User: The target is an acyl carrier protein from Bacillota, and the binder is a nanobody. What is the site like?

Target sequence: MSMFDRIVEYASRQLEIPAEEITRDTTFESLGVDSLDIVEMTMDFEAELGVELDMEGAKISTFGELADYIDERLS

Starting nanobody: QLQLVESGGGLVQAGGSMRLSCAASGSTDDYITGWHRQAPGKQRELVAAIRDERTYYDDSVKGRFTISRDNTKNTVYLQMNSLKVEDTAVYYCARKFEEYGRIYAYWGQGTQVTVSS

In silico complex, binder last:
Amino acid sequence: MSMFDRIVEYASRQLEIPAEEITRDTTFESLGVDSLDIVEMTMDFEAELGVELDMEGAKISTFGELADYIDERLS
Amino acid sequence: QLQLVESGGGLVQAGGSMRLSCAASGSTDDYITGWHRQAPGKQRELVAAIRDERTYYDDSVKGRFTISRDNTKNTVYLQMNSLKVEDTAVYYCARKFEEYGRIYAYWGQGTQVTVSS
Repeated sequence: MSMFDRIVEYASRQLEIPAEEITRDTTFESLGVDSLDIVEMTMDFEAELGVELDMEGAKISTFGELADYIDERLS
Repeated sequence: QLQLVESGGGLVQAGGSMRLSCAASGSTDDYITGWHRQAPGKQRELVAAIRDERTYYDDSVKGRFTISRDNTKNTVYLQMNSLKVEDTAVYYCARKFEEYGRIYAYWGQGTQVTVSS
């Protein structure tokens, strides 16, 4: 399962966003996903994946950007 | 029902300190707590968040603000040091709680923080 697929699954389950509304270019803002939701999601992935996801300085606006960021930290 | 009670706001001189409190009545379990602020004419922004022992801070407040939690009082605090005029805003706490397998999000009414020069 790709990181993007994991993020979409999380959003569907935890934020109740239909998976079909989410593409890699979909912005968090366009779906009403606020900063607290994003912080919570990254904390959950840090715990699940056993990595530190330091979002400081990163400019992440879309689901695809978040997926790519996390993949870089896992490689 | 669950209610969030915010306290601690007010007027403070630049360079000063202030502590905000966000106490929840009812359930003691929660998911994540965030402090947000909204200055006149600006969008509401997340300032700090805490879940368990993990914390998040916006770059504009890192090193000056500290978020903490007292589980015995079901209260989250925001300690604000070295306050600047640009910190002037209405501060809102938001908490997510899990009850009976469902997750709920609650917002306080907000507390005004005014930093004078």

Expert: It is mostly helical, with a hydrophobic patch of target Leu36, Val39 and Met43 bordered by acidic Asp37, Glu40, Asp44 and Glu46. The starting binder covers the patch with residues including Ile32, Leu46 and Tyr56, while its Arg51, Arg54 and Lys96 form salt bridges with the acids. Numbering runs sequentially along each chain and follows no antibody scheme. Every structure here, and every gain, loss or neutral effect, is computed rather than measured.

User: What happens on changing binder isoleucine 103 to tryptophan?

Expert: Ile103, in CDR3, only grazes target Gln14. The predicted effect is neutral, so the starting design stays. Trp103 hydrogen-bonds to the backbone of target Gln14 and lies against Gln14 and Leu15, but these added contacts bring no clear advantage.

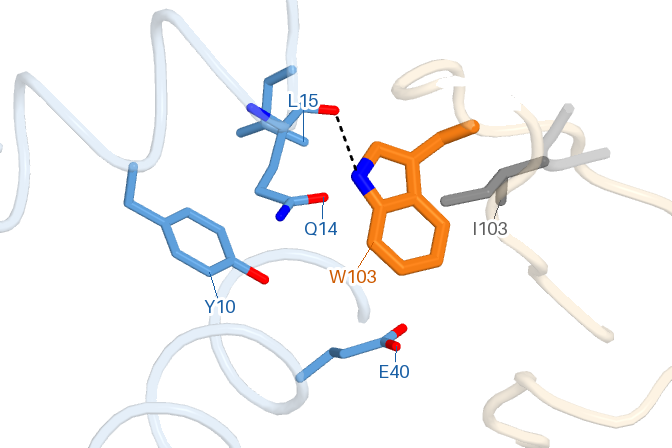
Isoleucine 103 to tryptophan, with the old side chain gray, the new one orange, and target Tyr10, Gln14, Leu15 and Glu40 blue. The close-ups each come from a single predicted structure, whose polar contacts are dashed; the text goes by what most predictions agree on, which may be fewer bonds.

User: And glycine 34 to methionine?

Expert: Gly34, in CDR1, makes marginal contact with target Leu36. The predicted effect is negative, and the edit is dropped. The mutant has no reliable modelled placement, so its contacts are unknown. Possibly a long side chain lacks room so near the patch.

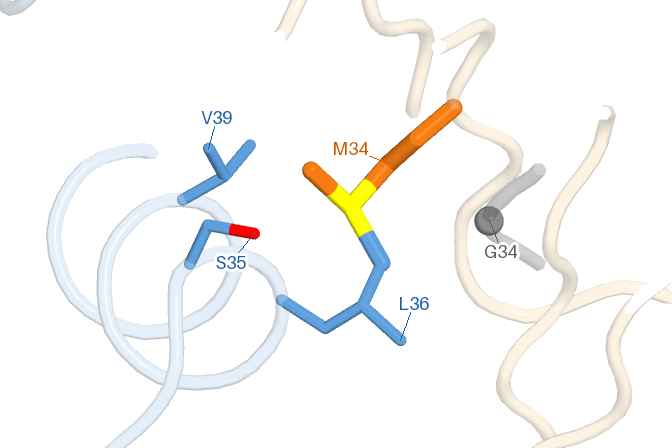
Glycine 34 to methionine, with target Ser35, Leu36 and Val39.

User: What about arginine 54 to tryptophan?

Expert: Arg54, in CDR2, rests on target Met43 and Ala47, hydrogen-bonds to the Met43 backbone and forms a salt bridge with Glu46. This edit has a negative predicted effect and is set aside. Trp54 keeps only the packing on Met43. Although contacts appear elsewhere, binder Lys62 also loses target Glu56. A bulky ring may fit this acidic edge poorly.

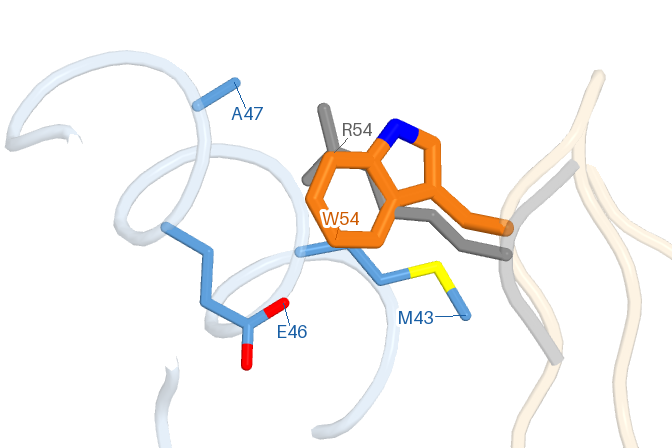
Arginine 54 to tryptophan, with target Met43, Glu46 and Ala47.

User: How does alanine 49 to phenylalanine fare?

Expert: Ala49, in CDR2, lightly brushes target Leu36 and Val39. The effect is predicted to be negative, so alanine stays. Phe49 reaches target Val39 and Met43, but binder Ile32, Leu46 and Tyr56 lose their packing on target Glu40, Leu36 and Val39, respectively. The ring seems to make room for itself at its neighbours' expense.

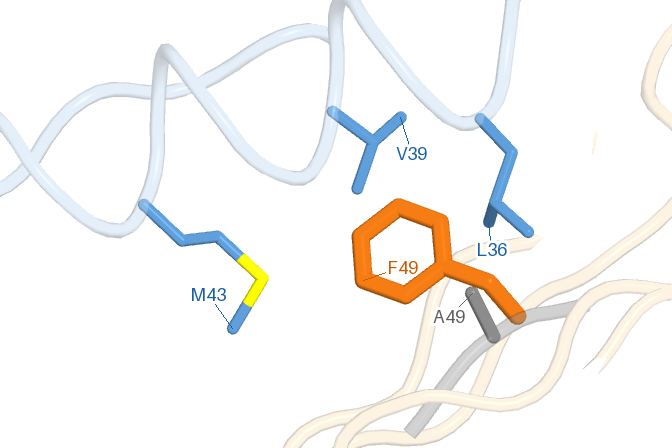
Alanine 49 to phenylalanine, with target Leu36, Val39 and Met43.

User: And alanine 49 to methionine?

Expert: This replaces the same alanine, beside target Leu36 and Val39, with a flexible chain. The predicted effect is negative, and alanine is retained. No dependable arrangement of the complex emerges. Together with the phenylalanine mutant, this suggests that the position needs a small residue.

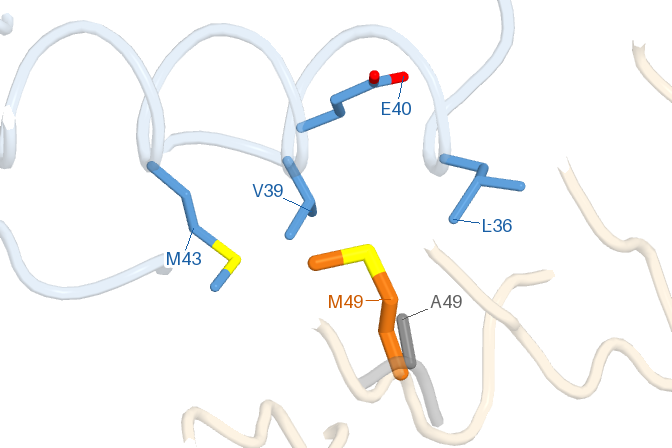
Alanine 49 to methionine, with target Leu36, Val39, Glu40 and Met43.

User: What does tyrosine 31 to phenylalanine do?

Expert: Tyr31, in CDR1, skims target Gln14 and Glu40. Removing its hydroxyl is neutral in the prediction, and the edit is not kept. Phe31 has no stable target contact, while binder Lys96 gains a salt bridge with target Asp34. The hydroxyl probably contributes little.

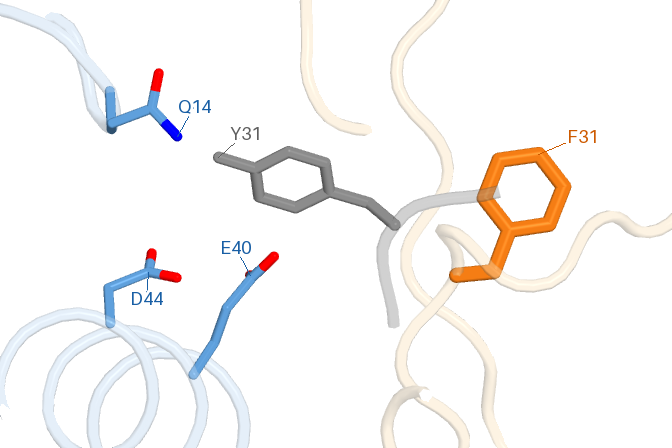
Tyrosine 31 to phenylalanine, with target Gln14, Glu40 and Asp44.

User: What about aspartate 52 to glycine?

Expert: Asp52, in CDR2, has no lasting contact with the target. The predicted effect is positive, and this mutant becomes the best design so far. Gly52 makes no steady contact either, but binder Asp59 gains a hydrogen bond to the backbone of target Gly57. Removing a negative charge may ease repulsion from this acidic target, or glycine may let the loop settle differently. The contacts cannot decide between these.

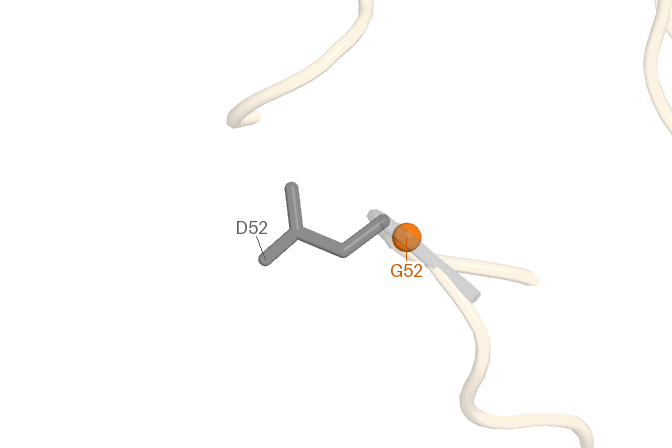
Aspartate 52 to glycine, with no target residue near enough to draw.

User: With Gly52 in place, what about arginine 54 to tyrosine?

Expert: Here Arg54 lies against target Met43 and pairs with Glu46. The prediction shows a negative effect, so arginine stays. Tyr54 touches target Met43 and Ala47 but lacks the salt bridge, and binder Arg51 slips off Met43. As with tryptophan, an aromatic ring may disturb the local fit.

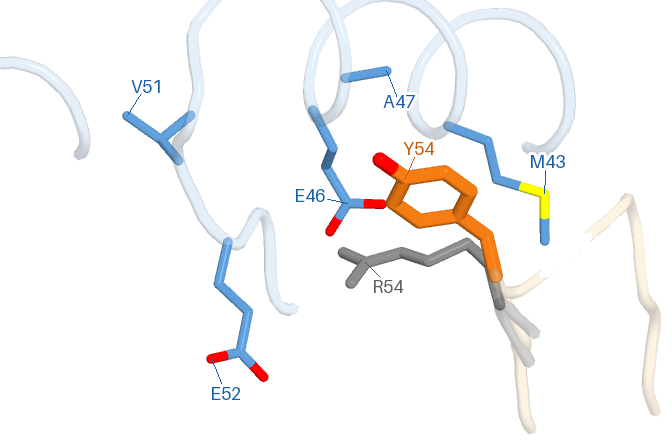
Arginine 54 to tyrosine, with target Met43, Glu46, Ala47, Val51 and Glu52.

User: And threonine 55 to asparagine?

Expert: Thr55, in CDR2, just reaches target Met43. The predicted effect is neutral, leaving the best design so far unchanged. Asn55 makes the same faint contact, so one small polar residue appears to serve as well as the other.

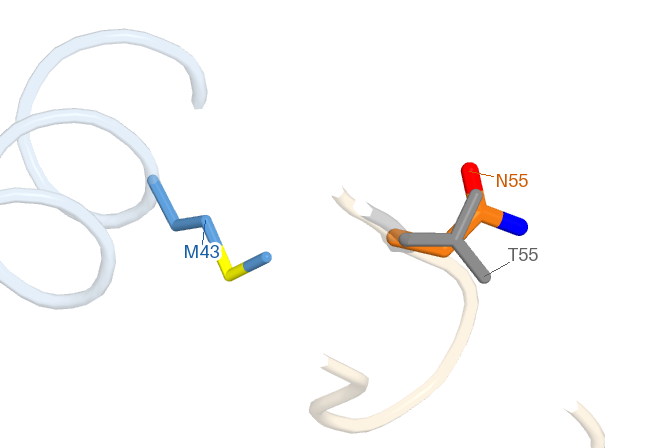
Threonine 55 to asparagine, with target Met43.

User: How about threonine 55 to leucine?

Expert: The threonine at the fringe of target Met43 now gives way to a hydrophobic residue. That has a negative predicted effect and is not carried forward. Leu55 still only grazes Met43. Binder Arg51 loses its contact with that methionine, though binder Lys96 gains a salt bridge with target Glu40. Leucine may add greasy surface without burying it.

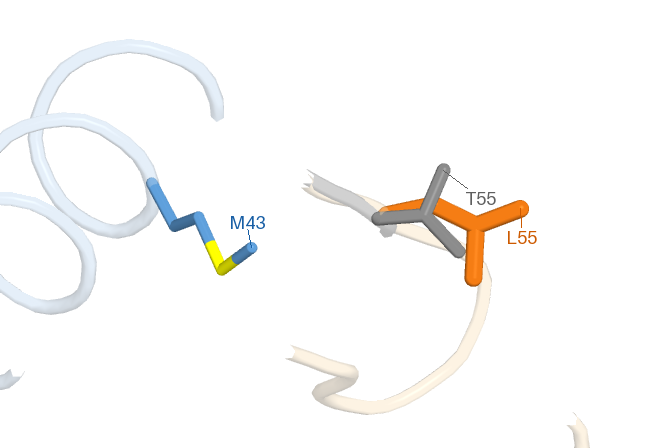
Threonine 55 to leucine, with target Met43.

User: What happens with isoleucine 32 to leucine?

Expert: Ile32, in CDR1, sits centrally against target Leu36, Val39, Glu40 and Met43. The swap is predicted to be neutral, and isoleucine remains. Leu32 covers the same residues, and contacts gained elsewhere make no evident difference. Either branched hydrophobic shape seems to suit the patch.

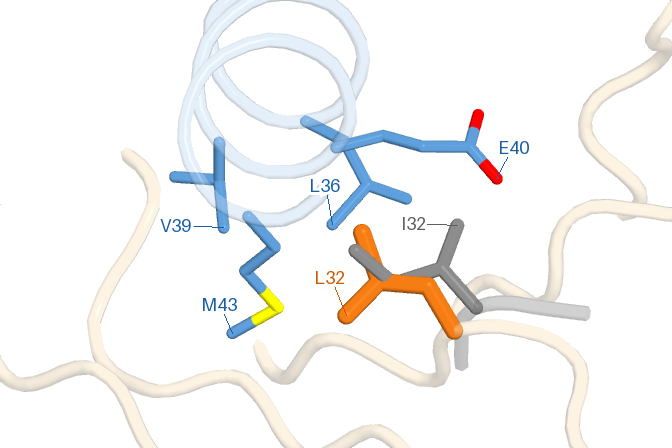
Isoleucine 32 to leucine, with target Leu36, Val39, Glu40 and Met43.

User: And glutamate 98 to histidine?

Expert: Glu98, in CDR3, holds no steady target contact. Here the predicted effect is positive, so His98 joins Gly52 in the best design so far. The histidine rests on target Gln14 and hydrogen-bonds to its backbone and to Glu40. Among other gains, binder Lys96 packs against target Asp37, and the backbone of binder Arg102 bonds to target Glu16. The likely benefit is replacing a repelled acid with a ring that can donate hydrogen bonds.

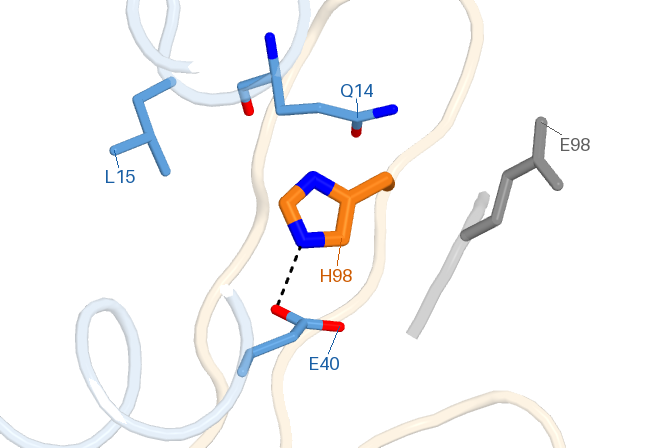
Glutamate 98 to histidine, with target Gln14, Leu15 and Glu40.

User: What does isoleucine 103 to proline do?

Expert: The backbone of Ile103 now hydrogen-bonds to target Glu16. The predicted effect is neutral, and the edit is left out. Pro103, which has no backbone amide hydrogen, loses that bond and leans on target Leu15. Binder Arg102 trades its own bond to Glu16 for contacts with target Leu15 and Leu31. The gains and losses may cancel.

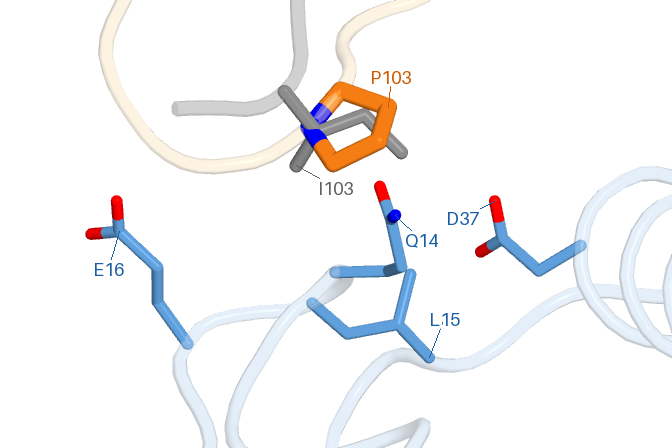
Isoleucine 103 to proline, with target Gln14, Leu15, Glu16 and Asp37.

User: What about aspartate 29 to serine?

Expert: Asp29, in CDR1, does not consistently touch the target. With a neutral predicted effect, this mutant is not adopted. Ser29 is equally uninvolved, and binder Asp59 stops packing against target Gly57. Removing an acid is apparently not enough in itself, and its location probably matters.

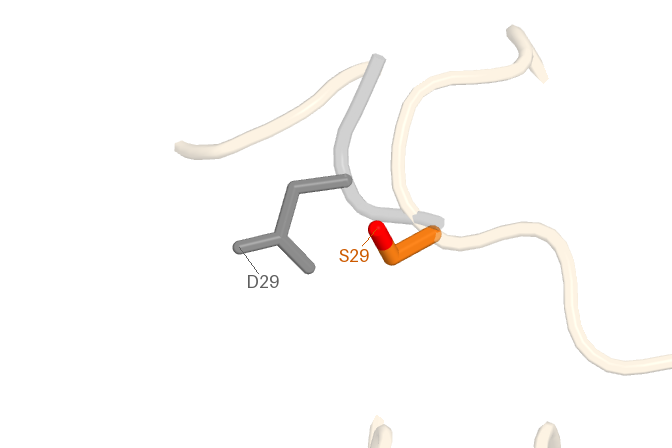
Aspartate 29 to serine, with no target residue near enough to draw.

User: And phenylalanine 97 to isoleucine?

Expert: Phe97, in CDR3, also lacks a stable target contact. The effect is predicted to be positive, and Ile97 is carried forward with Gly52 and His98. Ile97 does not engage the target itself. However, binder His98 now packs against target Glu40, while binder Arg102 exchanges its backbone bond to target Glu16 for a salt bridge and binder Ile103 settles against that glutamate. The edit may help indirectly by reshaping CDR3.

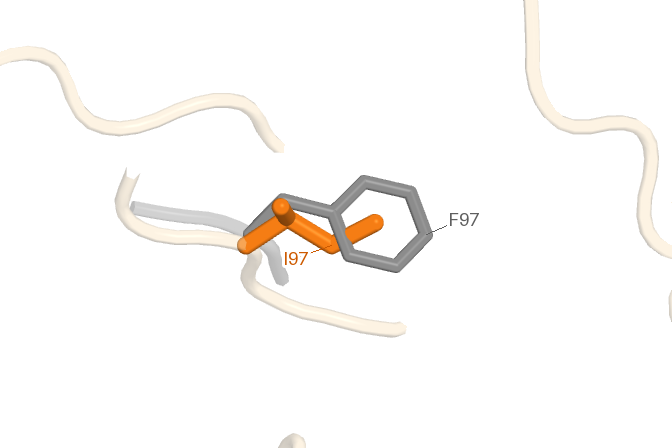
Phenylalanine 97 to isoleucine, with no target residue near enough to draw.

User: How does arginine 51 to lysine fare?

Expert: Arg51, in CDR2, forms salt bridges with target Glu40 and Asp44 and lies on Met43. The prediction is neutral, so arginine is kept. Lys51 preserves the salt bridges and packs against Glu40 instead of Met43, with some reshuffling elsewhere. Positive charge probably matters more here than the exact side chain.

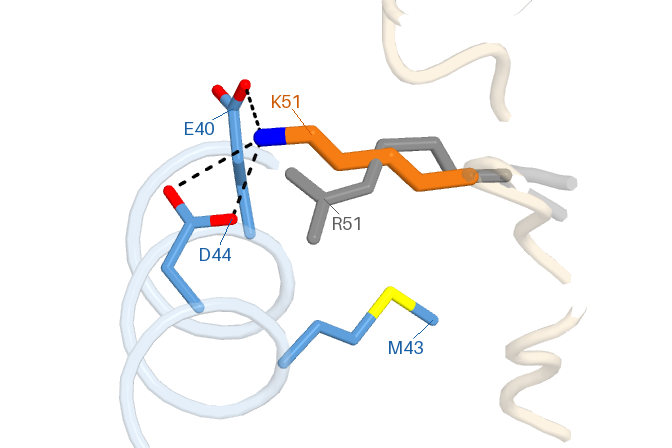
Arginine 51 to lysine, with target Glu40, Met43 and Asp44.

User: What about histidine 98 to threonine?

Expert: His98 packs against and hydrogen-bonds with target Gln14 and Glu40. The predicted effect is negative, and histidine stays. Thr98 holds no steady contact, and binder Ile103 loses its hold on target Glu16. Threonine is probably too short to span the gap.

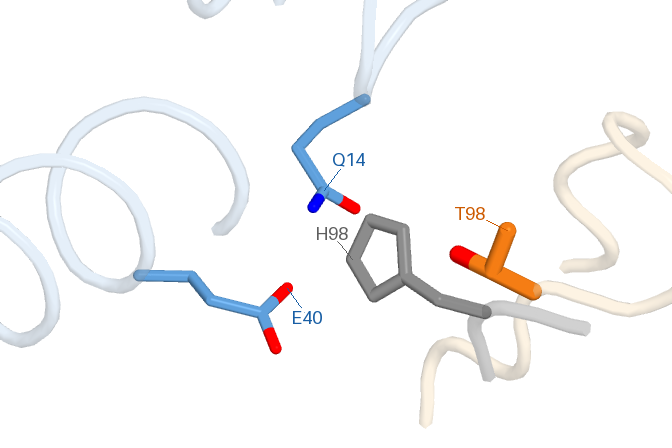
Histidine 98 to threonine, with target Gln14 and Glu40.

User: And histidine 98 to arginine?

Expert: The histidine linking target Gln14 and Glu40 becomes a longer, positively charged residue. This mutant shows a negative predicted effect and is discarded. Arg98 keeps the bond to the Gln14 backbone and forms salt bridges with target Asp37 and Glu40, but the ring's packing disappears. Binder Tyr56, Lys96 and Arg102 also lose interactions with target Met55, Leu36 and Glu16, respectively. Fit seems to outweigh added charge here.

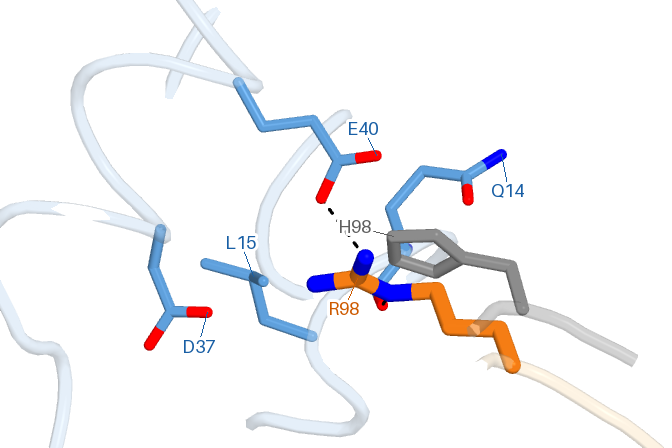
Histidine 98 to arginine, with target Gln14, Leu15, Asp37 and Glu40.

User: What happens with arginine 54 to asparagine?

Expert: Arg54 still rests on target Met43 and pairs with Glu46. The predicted effect is neutral, so the best design so far stands. Asn54 keeps the Met43 contact without the salt bridge, and binder Tyr56 loses target Met55. The bridge therefore looks dispensable, which suggests that tryptophan and tyrosine suffer more from their bulky rings than from the missing charge.

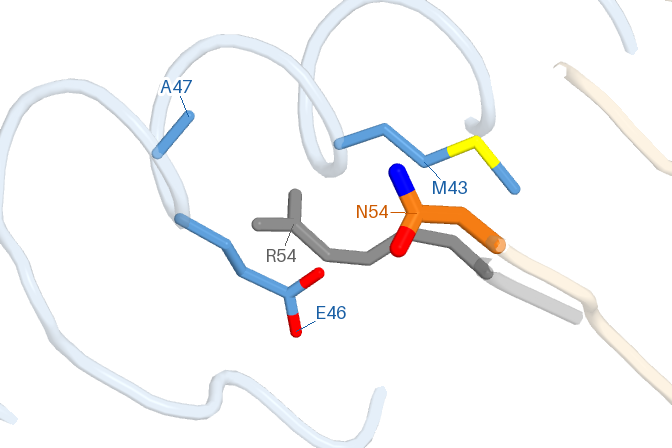
Arginine 54 to asparagine, with target Met43, Glu46 and Ala47.

User: Which design comes out best overall?

Expert: It is the one combining aspartate 52 to glycine, glutamate 98 to histidine and phenylalanine 97 to isoleucine. Relative to the start, the predicted effect is large and positive, and the interface is modelled with confidence.

Final nanobody: QLQLVESGGGLVQAGGSMRLSCAASGSTDDYITGWHRQAPGKQRELVAAIRGERTYYDDSVKGRFTISRDNTKNTVYLQMNSLKVEDTAVYYCARKIHEYGRIYAYWGQGTQVTVSS

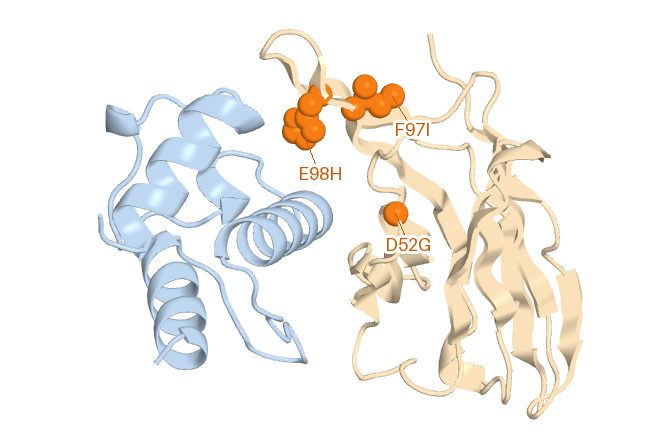
The whole final complex, with the target pale blue, the binder pale orange and the side chains that differ from the start as orange spheres.

User: What does this target want from a binder?

Expert: The predictions favor hydrophobic cover for the central patch, with positive charges around it. Binder Ile32, Leu46 and Tyr56 together cover target Leu36, Val39, Met43 and Met55, and leucine serves equally at binder position 32. Arginine or lysine at binder position 51 meets target Glu40 and Asp44, while binder Lys96 meets target Asp34 and Asp37.

In CDR3, they favor histidine at 98 over glutamate, threonine or arginine, linking target Gln14 and Glu40 while binder Arg102 and Ile103 engage target Glu16. Binder position 103 tolerates quite different side chains. Glycine at 52 and isoleucine at 97 are favored without steady contacts of their own, so binder residues next to the contacting ones deserve attention too.

On the binder, the predictions disfavor large side chains at 34 and 49, aromatic rings at 54, where arginine or asparagine suits, and leucine in place of a small polar residue at 55. They also argue against adding a contact, even a salt bridge, when it displaces the packing around it.